Substitutions in a nanobody against an ArsR/SmtB family transcription factor

The starting design was a nanobody (VHH) that sat against a largely helical surface of its target, an ArsR/SmtB family transcription factor from Desulfovibrionaceae. All structures and binding outcomes described here were predicted by computer, and none was measured. Residues are numbered sequentially along each chain, with no antibody numbering scheme.

Target sequence: MLKQMESDKSYELTAEVFKAMGHPARLAMLAALGQGEQCVCELQKLVELDMSTVSRHLAVLKRAGVVSSRKQGNWAYYRLELECVGAFIDCIETAKSGKKTRCSQCRN

Starting nanobody: QVQLVESGGGLVRTGGSLRLSCAASGSVSNILAMKWYRQAPGLQREWIATILSNGFILYASSVEGRFTGSRENEETVYLYLNNLEPEDTAVYYCEVLLLGNRSSYWGQGTQVTVSS

Here is the predicted structure of the unmutated complex.
């Protein structure tokens, strides 16, 4: 049963996470990050967009708290902060392919 | 250490169809994505599609709707070319990206020729 709570903001913050993920290029990068930390160059090569566009997408994800970054030398590396996101994307993609599957992370 | 073999190219008439395949072998654990490109004579290489290991596919706008990618297994992908036009004449290349390895690996390509 959904409670009427003062913390309606918690659903707003969760909604902002989903809004931040709602783009094909961002979903592809998140799926890759679900497999491990990637440099921005690897993410760019994955989605074939110019670097400024990739950086804007990653900034959207970072502002929503979905990913974080670190610098090493001349390169930014990105990682998931919400580690369940990768498995969630994979679960959706598997379901779309017609395979029946149980997503263990979806059952908690 | 990694080998890629593209196949399925050939000569077809305008409006025809082909299926290209790309098979990766060797030290190919942890494939992140397999990608399709093409290069017509005298032109720059053009990205066509990225097929992620989970089956998610991104397409270039120039081929969306006419070309369809698919993944047979972890090391093999296809590119279905439909409604071919003479402008689709090119060498088609596959590239594999491995997780945690900035190097990428390429095949020698397969020629597609579309006659009017």
């Amino acid at each position: 049963m959904l409670k009427q709570m003062e913390s309606d903001k918690s659903y707003e913050l969760t909604a902002e996470v989903f809004k931040a993920m709602g783009h094909p290029a961002r979903l592809a990068m998140l799926a890759a990050l679900g497999q491990g930390e990637q440099c921005v160059c690897e993410l760019q090569k994955l989605v074939e967009l110019d670097m400024s566009t990739v950086s804007r997408h990653l900034a959207v994800l970072k502002r929503a708290g979905v990913v974080s970054s670190r610098k090493q030398g001349n390169w930014a590396y990105y990682r998931l902060e919400l580690e369940c996101v990768g498995a969630f994307i994979d679960c959706i993609e598997t379901a779309k392919s017609g395979k029946k599957t149980r997503c263990s992370q979806c059952r908690n | 250490q990694v080998q890629l073999v593209e196949s399925g190219g050939g000569l077809v008439r305008t409006g025809g169809s082909l299926r290209l395949s790309c098979a990766a072998s060797g030290s190919v654990s942890n494939i992140l994505a397999m990608k399709w490109y093409r290069q017509a004579p005298g032109l720059q290489r053009e990205w066509i599609a990225t097929i992620l290991s989970n089956g998610f596919i991104l397409y270039a706008s120039s081929v969306e709707g006419r070309f369809t990618g698919s993944r047979e297994n972890e090391e093999t992908v296809y590119l279905y070319l439909n409604n071919l036009e003479p402008e689709d004449t090119a060498v088609y290349y596959c590239e594999v990206l491995l997780l945690g390895n900035r190097s990428s690996y390429w095949g020698q390509g397969t020629q597609v020729t579309v006659s009017s």

The nanobody's CDR2 laid L52, F56 and L58 over a nonpolar patch made of target P24, A28, L46 and V47, while its T50, S53 and N54 formed hydrogen bonds. K35 of CDR1 and framework residues Y37 and W47 gathered around target E48. From CDR3, E95 and L97 met target K45, and L99 rested on target Q35. This design was the first running best.

Variant 1 changed the nanobody's K to N at position 35 and T to I at position 50. Computed binding went down sharply. K35 had formed a salt bridge with target E48 and a hydrogen bond to the backbone of target K45, and T50 had bonded to the backbone of target L46. Asparagine lacks the charge and isoleucine the hydroxyl, so either loss could have mattered, but the variant could not be placed reliably on the target.

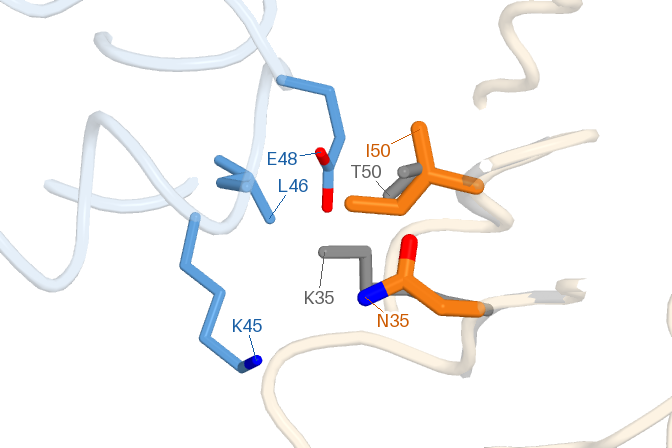
K to N at position 35 and T to I at position 50, overlaid on the earlier pose, with old side chains gray, new ones orange, and target K45, L46 and E48 blue. Only one of the repeated predictions is pictured each time, with dashes for its possible hydrogen bonds; the text follows the consensus of the predictions, so the two can differ.

Variant 2 combined A to V at position 33 with K to F at position 35, both in CDR1, and computed binding again went far down. A33 had only grazed target L46, and no dependable pose emerged for the new residues. The shared loss of K35 in these two variants suggested that its pairing with target E48 was important, although neither tested that alone.

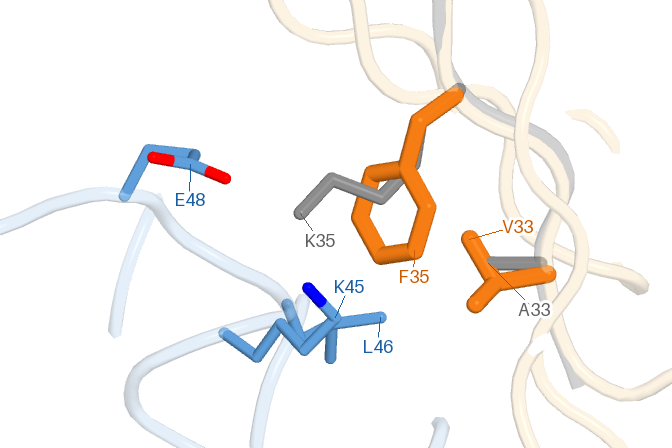
A to V at position 33 and K to F at position 35, overlaid on the earlier pose beside target K45, L46 and E48.

In variant 3, CDR2 took F to Y at position 56 and L to I at position 58. Computed binding went down. F56 had lain against target P24, A28 and E93; the tyrosine kept the latter two, reached L27 and hydrogen-bonded to the P24 backbone. I58 still touched target A28 and V47. Neither new residue packed against target P24, a loss that may have outweighed the added bond.

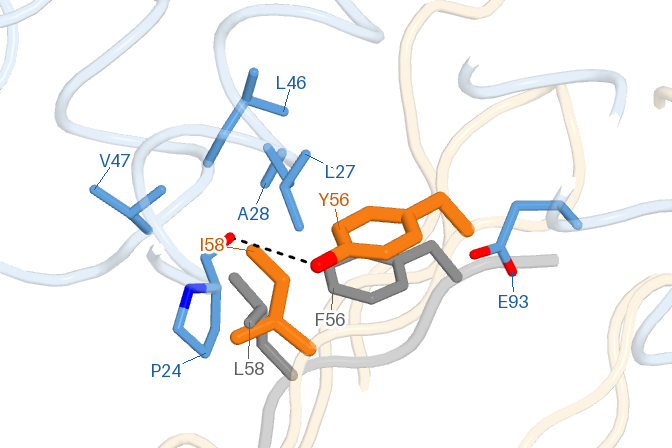
F to Y at position 56 and L to I at position 58, with target P24, L27, A28, V47 and E93.

Variant 4 carried F to M at position 56 in CDR2 and L to V at position 99 in CDR3. Computed binding went up, and this became the running best. M56 lay against target L27, A28 and E93, trading P24 for L27, while V99 kept the leucine's contact with target Q35. Elsewhere, nanobody S104 gained a hydrogen bond to target K45, and nanobody K35 no longer sat close to that like charge. Flexible methionine may have fitted the helix better, but the gain could not be assigned to either substitution.

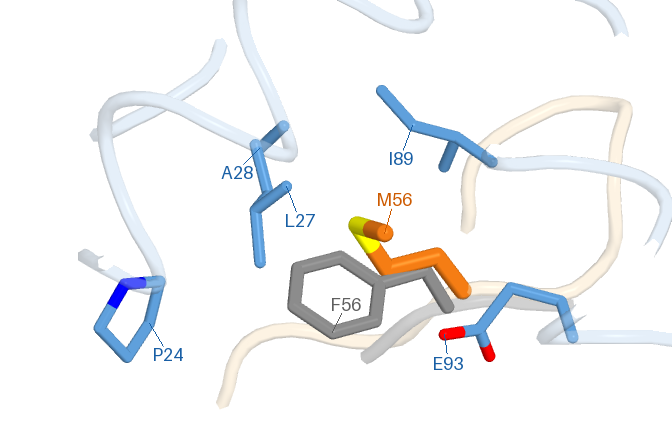
F to M at position 56, with target P24, L27, A28, I89 and E93.

With I to T at position 31 in CDR1 and E to K at position 95 in CDR3, variant 5 sent computed binding down. I31 had hardly reached target Q35, whereas T31 bonded to it through its own backbone. However, K95 made no lasting contact in place of the E95 salt bridge to target K45, and the bond from nanobody S104 to that lysine also went. The charge reversal was the likelier cause.

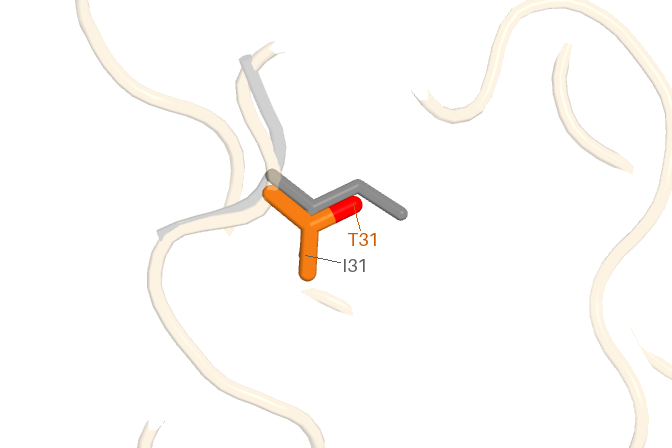
I to T at position 31, with no target residue near enough to be drawn.

Variant 6 paired M to F at position 56 with V to R at position 99, and computed binding went down. F56 touched the same target residues as the methionine. R99 stayed against target Q35 and added hydrogen bonds to it and to the backbone of target A32, and nanobody L52 and G100 gained contacts too. Against that, nanobody L58 left target A28 and S104 lost its bond to target K45. The added contacts did not translate into a better prediction.

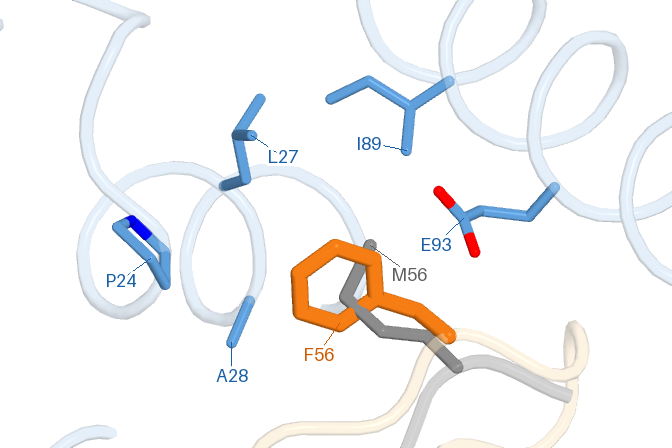
M to F at position 56, among target P24, L27, A28, I89 and E93.

Variant 7 made two CDR3 substitutions, L to G at position 97 and S to N at position 104. Computed binding dropped a long way. N104 preserved the serine's hydrogen bond to target K45, but G97 lost the leucine's packing against that residue. Lysine has a long hydrocarbon stem, and uncovering it, perhaps along with loosening the loop, probably did the damage.

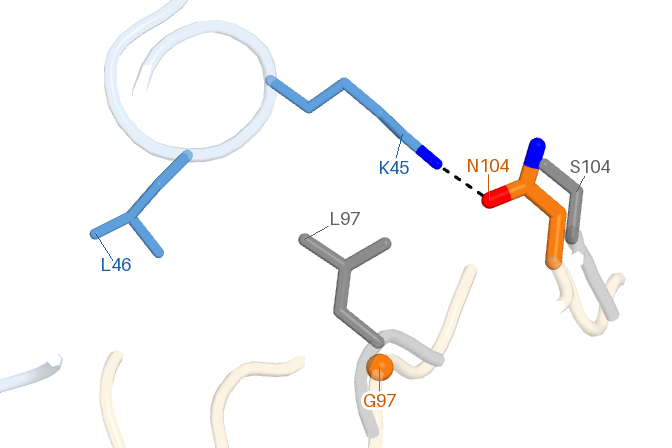
L to G at position 97 and S to N at position 104, with target K45 and L46.

For variant 8, L to F at position 58 in CDR2 and G to A at position 100 in CDR3, computed binding went steeply down. L58 had fitted against target A28 and V47, and G100 had just brushed target Q38 and E42. The ring may have been too bulky, or the loop may have needed glycine's flexibility, but the pose was too uncertain to tell.

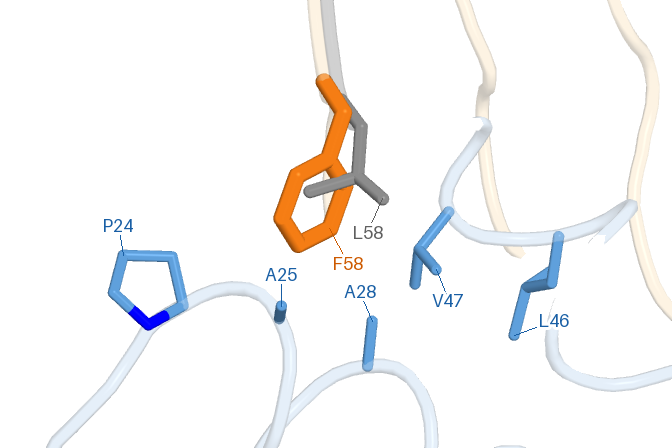
L to F at position 58, with target P24, A25, A28, L46 and V47.

Variant 9 changed N to S at position 54 and M to E at position 56, both in CDR2. The fall in computed binding was large, and no trustworthy pose remained. N54 had hydrogen-bonded to target D90, which a shorter serine might not reach. Glutamate would bring a negative charge to where M56 had met the target's nonpolar L27 and A28 and acidic E93, plausibly a poor match for all three.

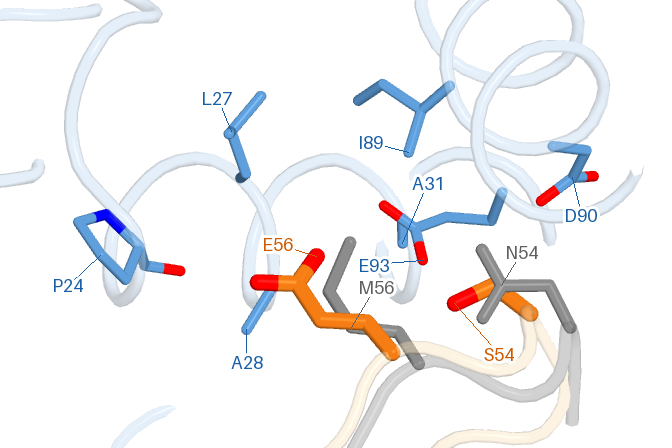
N to S at position 54 and M to E at position 56, with target L27, A28, D90 and E93.

Variant 10 joined L to I at position 52 with M to F at position 56, and computed binding went down. I52 kept target A28 but exchanged L46 for A31, while F56 retained the methionine's partners. Across the interface, CDR3 lost the links from E95 and S104 to target K45 and from V99 to target Q35. Altered packing in CDR2 may have shifted how the whole nanobody sat.

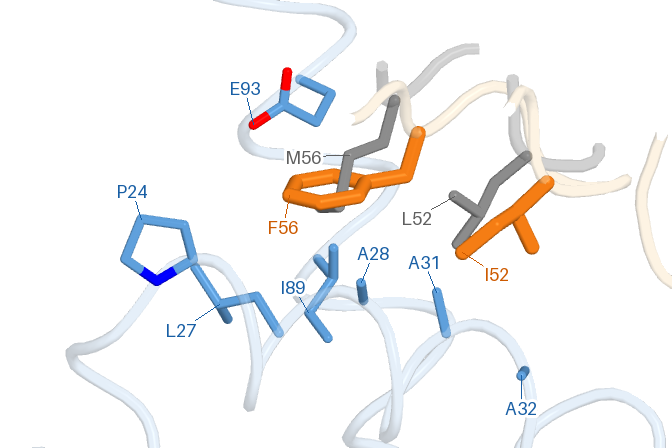
L to I at position 52 and M to F at position 56, with target L27, A28, A31 and E93.

In variant 11, L to W at position 32 in CDR1 came with E to Y at position 95. Computed binding went down heavily. L32 had touched target A32 and L46; the tryptophan kept A32 and spread onto Q38, E42 and L43. Y95 scarcely reached target K45, and the bond from nanobody S104 disappeared. As in variant 5, losing the E95 salt bridge was a likely cost, though the bulk of W32 may have added to it.

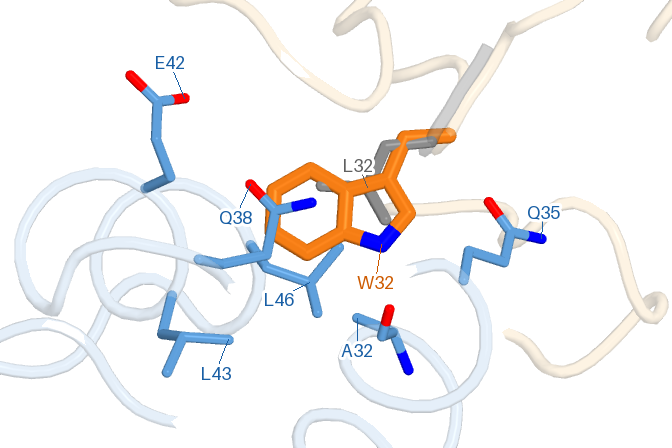
L to W at position 32, with target A32, Q35, Q38, E42, L43 and L46.

Variant 12 introduced L to F at position 97 and G to D at position 100, which took computed binding down. F97 still lay against target K45, and D100 found no stable partner. Nanobody R102 gained a bond to the backbone of target E37, while S104 lost its bond to target K45. The ring may have disturbed the arrangement around that lysine, or the aspartate may have been repelled by target E42, which the glycine had skimmed.

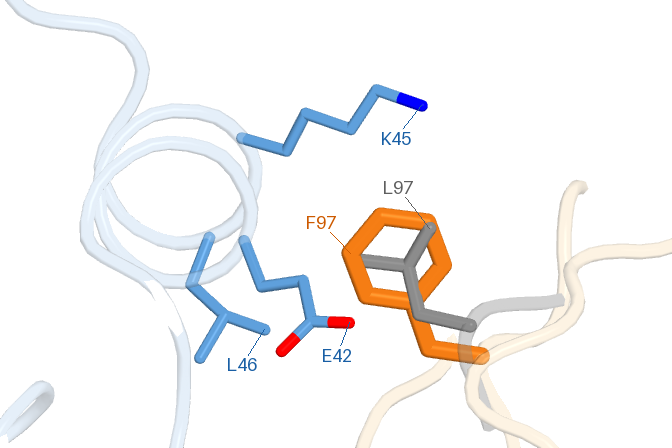
L to F at position 97, with target E42, K45 and L46.

Variant 13 had L to I at position 52 and I to V at position 57, both in CDR2. Computed binding stayed about level, and variant 4 remained the running best. I52 touched target A28 and L46 as the leucine had, and position 57 made no persistent contact in either form. This tolerance of isoleucine pointed toward F56, alone or together with I52, as the trouble in variant 10.

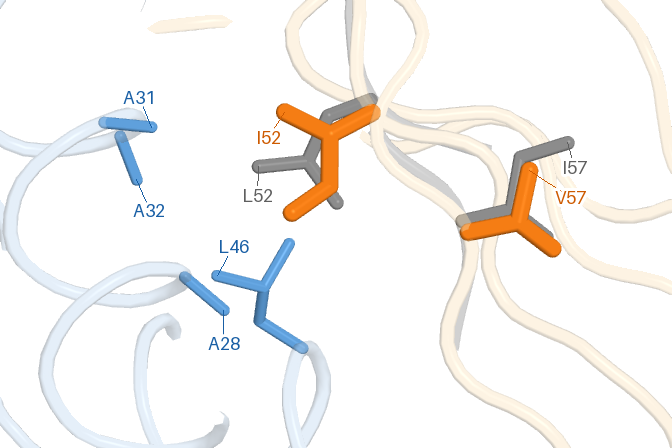
L to I at position 52 and I to V at position 57, with target A28, A31, A32 and L46.

Variant 14 changed T to V at position 50 and V to W at position 99. Computed binding went down. Valine resembles threonine in shape but has no hydroxyl, and V50 lost the backbone hydrogen bond to target L46 along with most of its packing there. W99 touched only target Q35, as V99 had, and nanobody S104 let go of target K45. The result agreed with variant 1 in suggesting a role for the T50 hydroxyl.

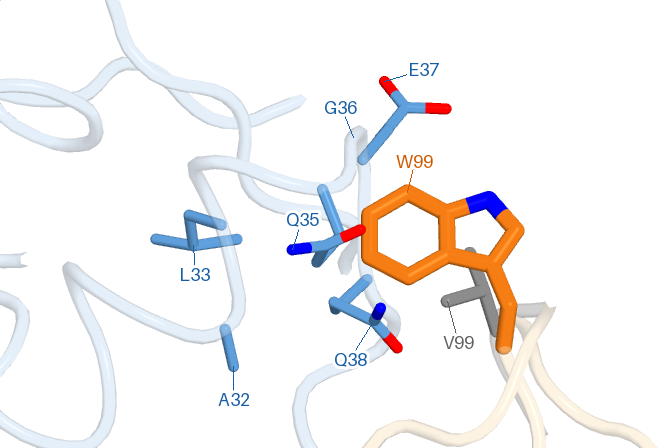
V to W at position 99, with target A32, Q35, E37 and Q38.

With L to D at position 52 and S to L at position 104, variant 15 drove computed binding far down. Its placement was too uncertain to give new contacts. Aspartate would put a charge where L52 had covered the nonpolar target residues A28 and L46, and a leucine side chain could not replace the serine's hydrogen bond to target K45. Either mismatch could have accounted for the fall.

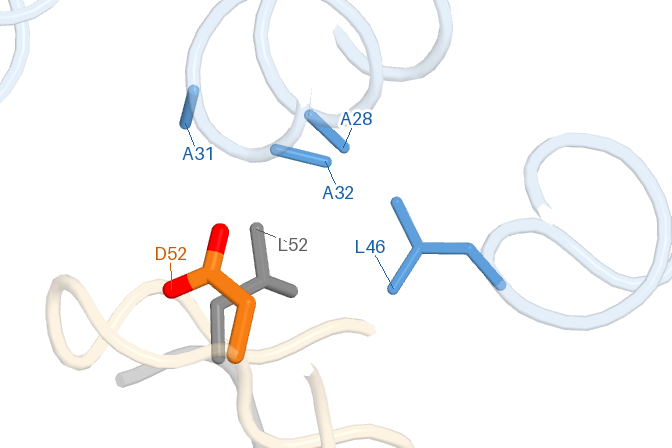
L to D at position 52, overlaid on the earlier pose beside target A28, A31, A32 and L46.

Variant 16 carried V to S at position 99 and S to E at position 104, both in CDR3. Computed binding went up, making it the new running best. S99 hydrogen-bonded to target Q38 where the valine had leaned on Q35. E104 turned a hydrogen bond into a salt bridge, giving target K45 a second acidic partner alongside nanobody E95. In CDR1, the I31 backbone bonded to target Q35, and L32 moved from target L46 to Q35 and Q38. The charge pairing was a plausible source of the gain, though the two substitutions were not tested apart.

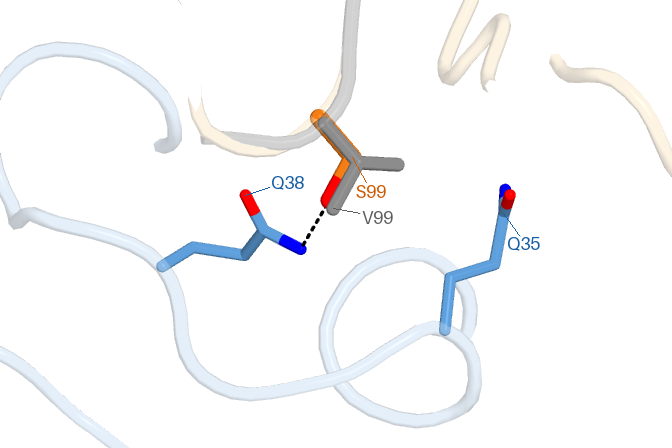
V to S at position 99, with target Q35 and Q38.

Variant 17 added L to V at position 52 and L to I at position 98, and computed binding was essentially unchanged, so neither was kept. The shorter V52 only brushed target A28, A31 and L46, and I98 lost the leucine's faint contact with target E42. Close packing at position 52 apparently mattered little so long as the residue stayed nonpolar.

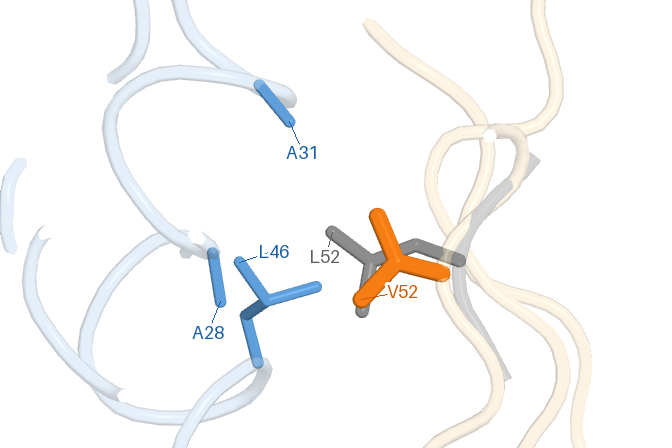
L to V at position 52, with target A28, A31 and L46.

The best design overall was variant 16, which differed from the start by F to M at position 56, L to S at position 99 and S to E at position 104. Its computed binding was far above that of the starting design, and its interface was predicted with moderate confidence.

Final nanobody: QVQLVESGGGLVRTGGSLRLSCAASGSVSNILAMKWYRQAPGLQREWIATILSNGMILYASSVEGRFTGSRENEETVYLYLNNLEPEDTAVYYCEVLLSGNRSEYWGQGTQVTVSS

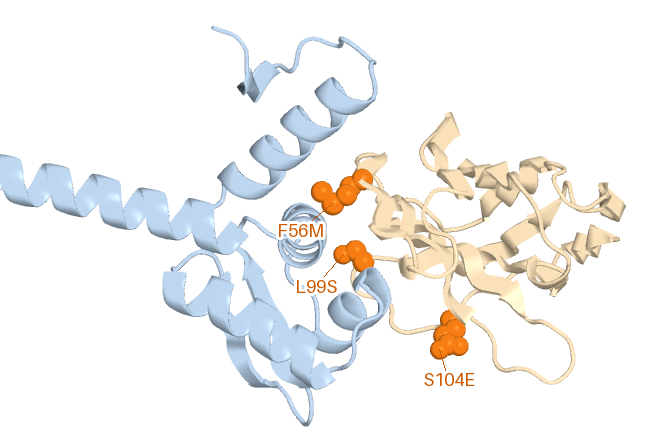
The final complex, with the target pale blue, the nanobody pale orange and the side chains that differ from the start as orange spheres.

The predictions favored a binder that matched the charges of target K45 and E48 and covered the nonpolar patch around target A28, although paired substitutions made each position's role an inference. On the nanobody, that meant lysine at position 35 for target E48, glutamates at 95 and 104 with leucine at 97 around target K45, and threonine at 50 for the backbone of target L46. The patch was best served by aliphatic or flexible nonpolar side chains: leucine, isoleucine or valine at 52, methionine at 56 and leucine at 58, with asparagine at 54 reaching target D90. Smaller residues at 99 accompanied both gains. The changes to avoid were removing the charges at 35 or 95, stripping the side chain from 97, placing acids at 52 or 56, and introducing large aromatic rings at the interface, since computed binding went down in every variant that did any of these.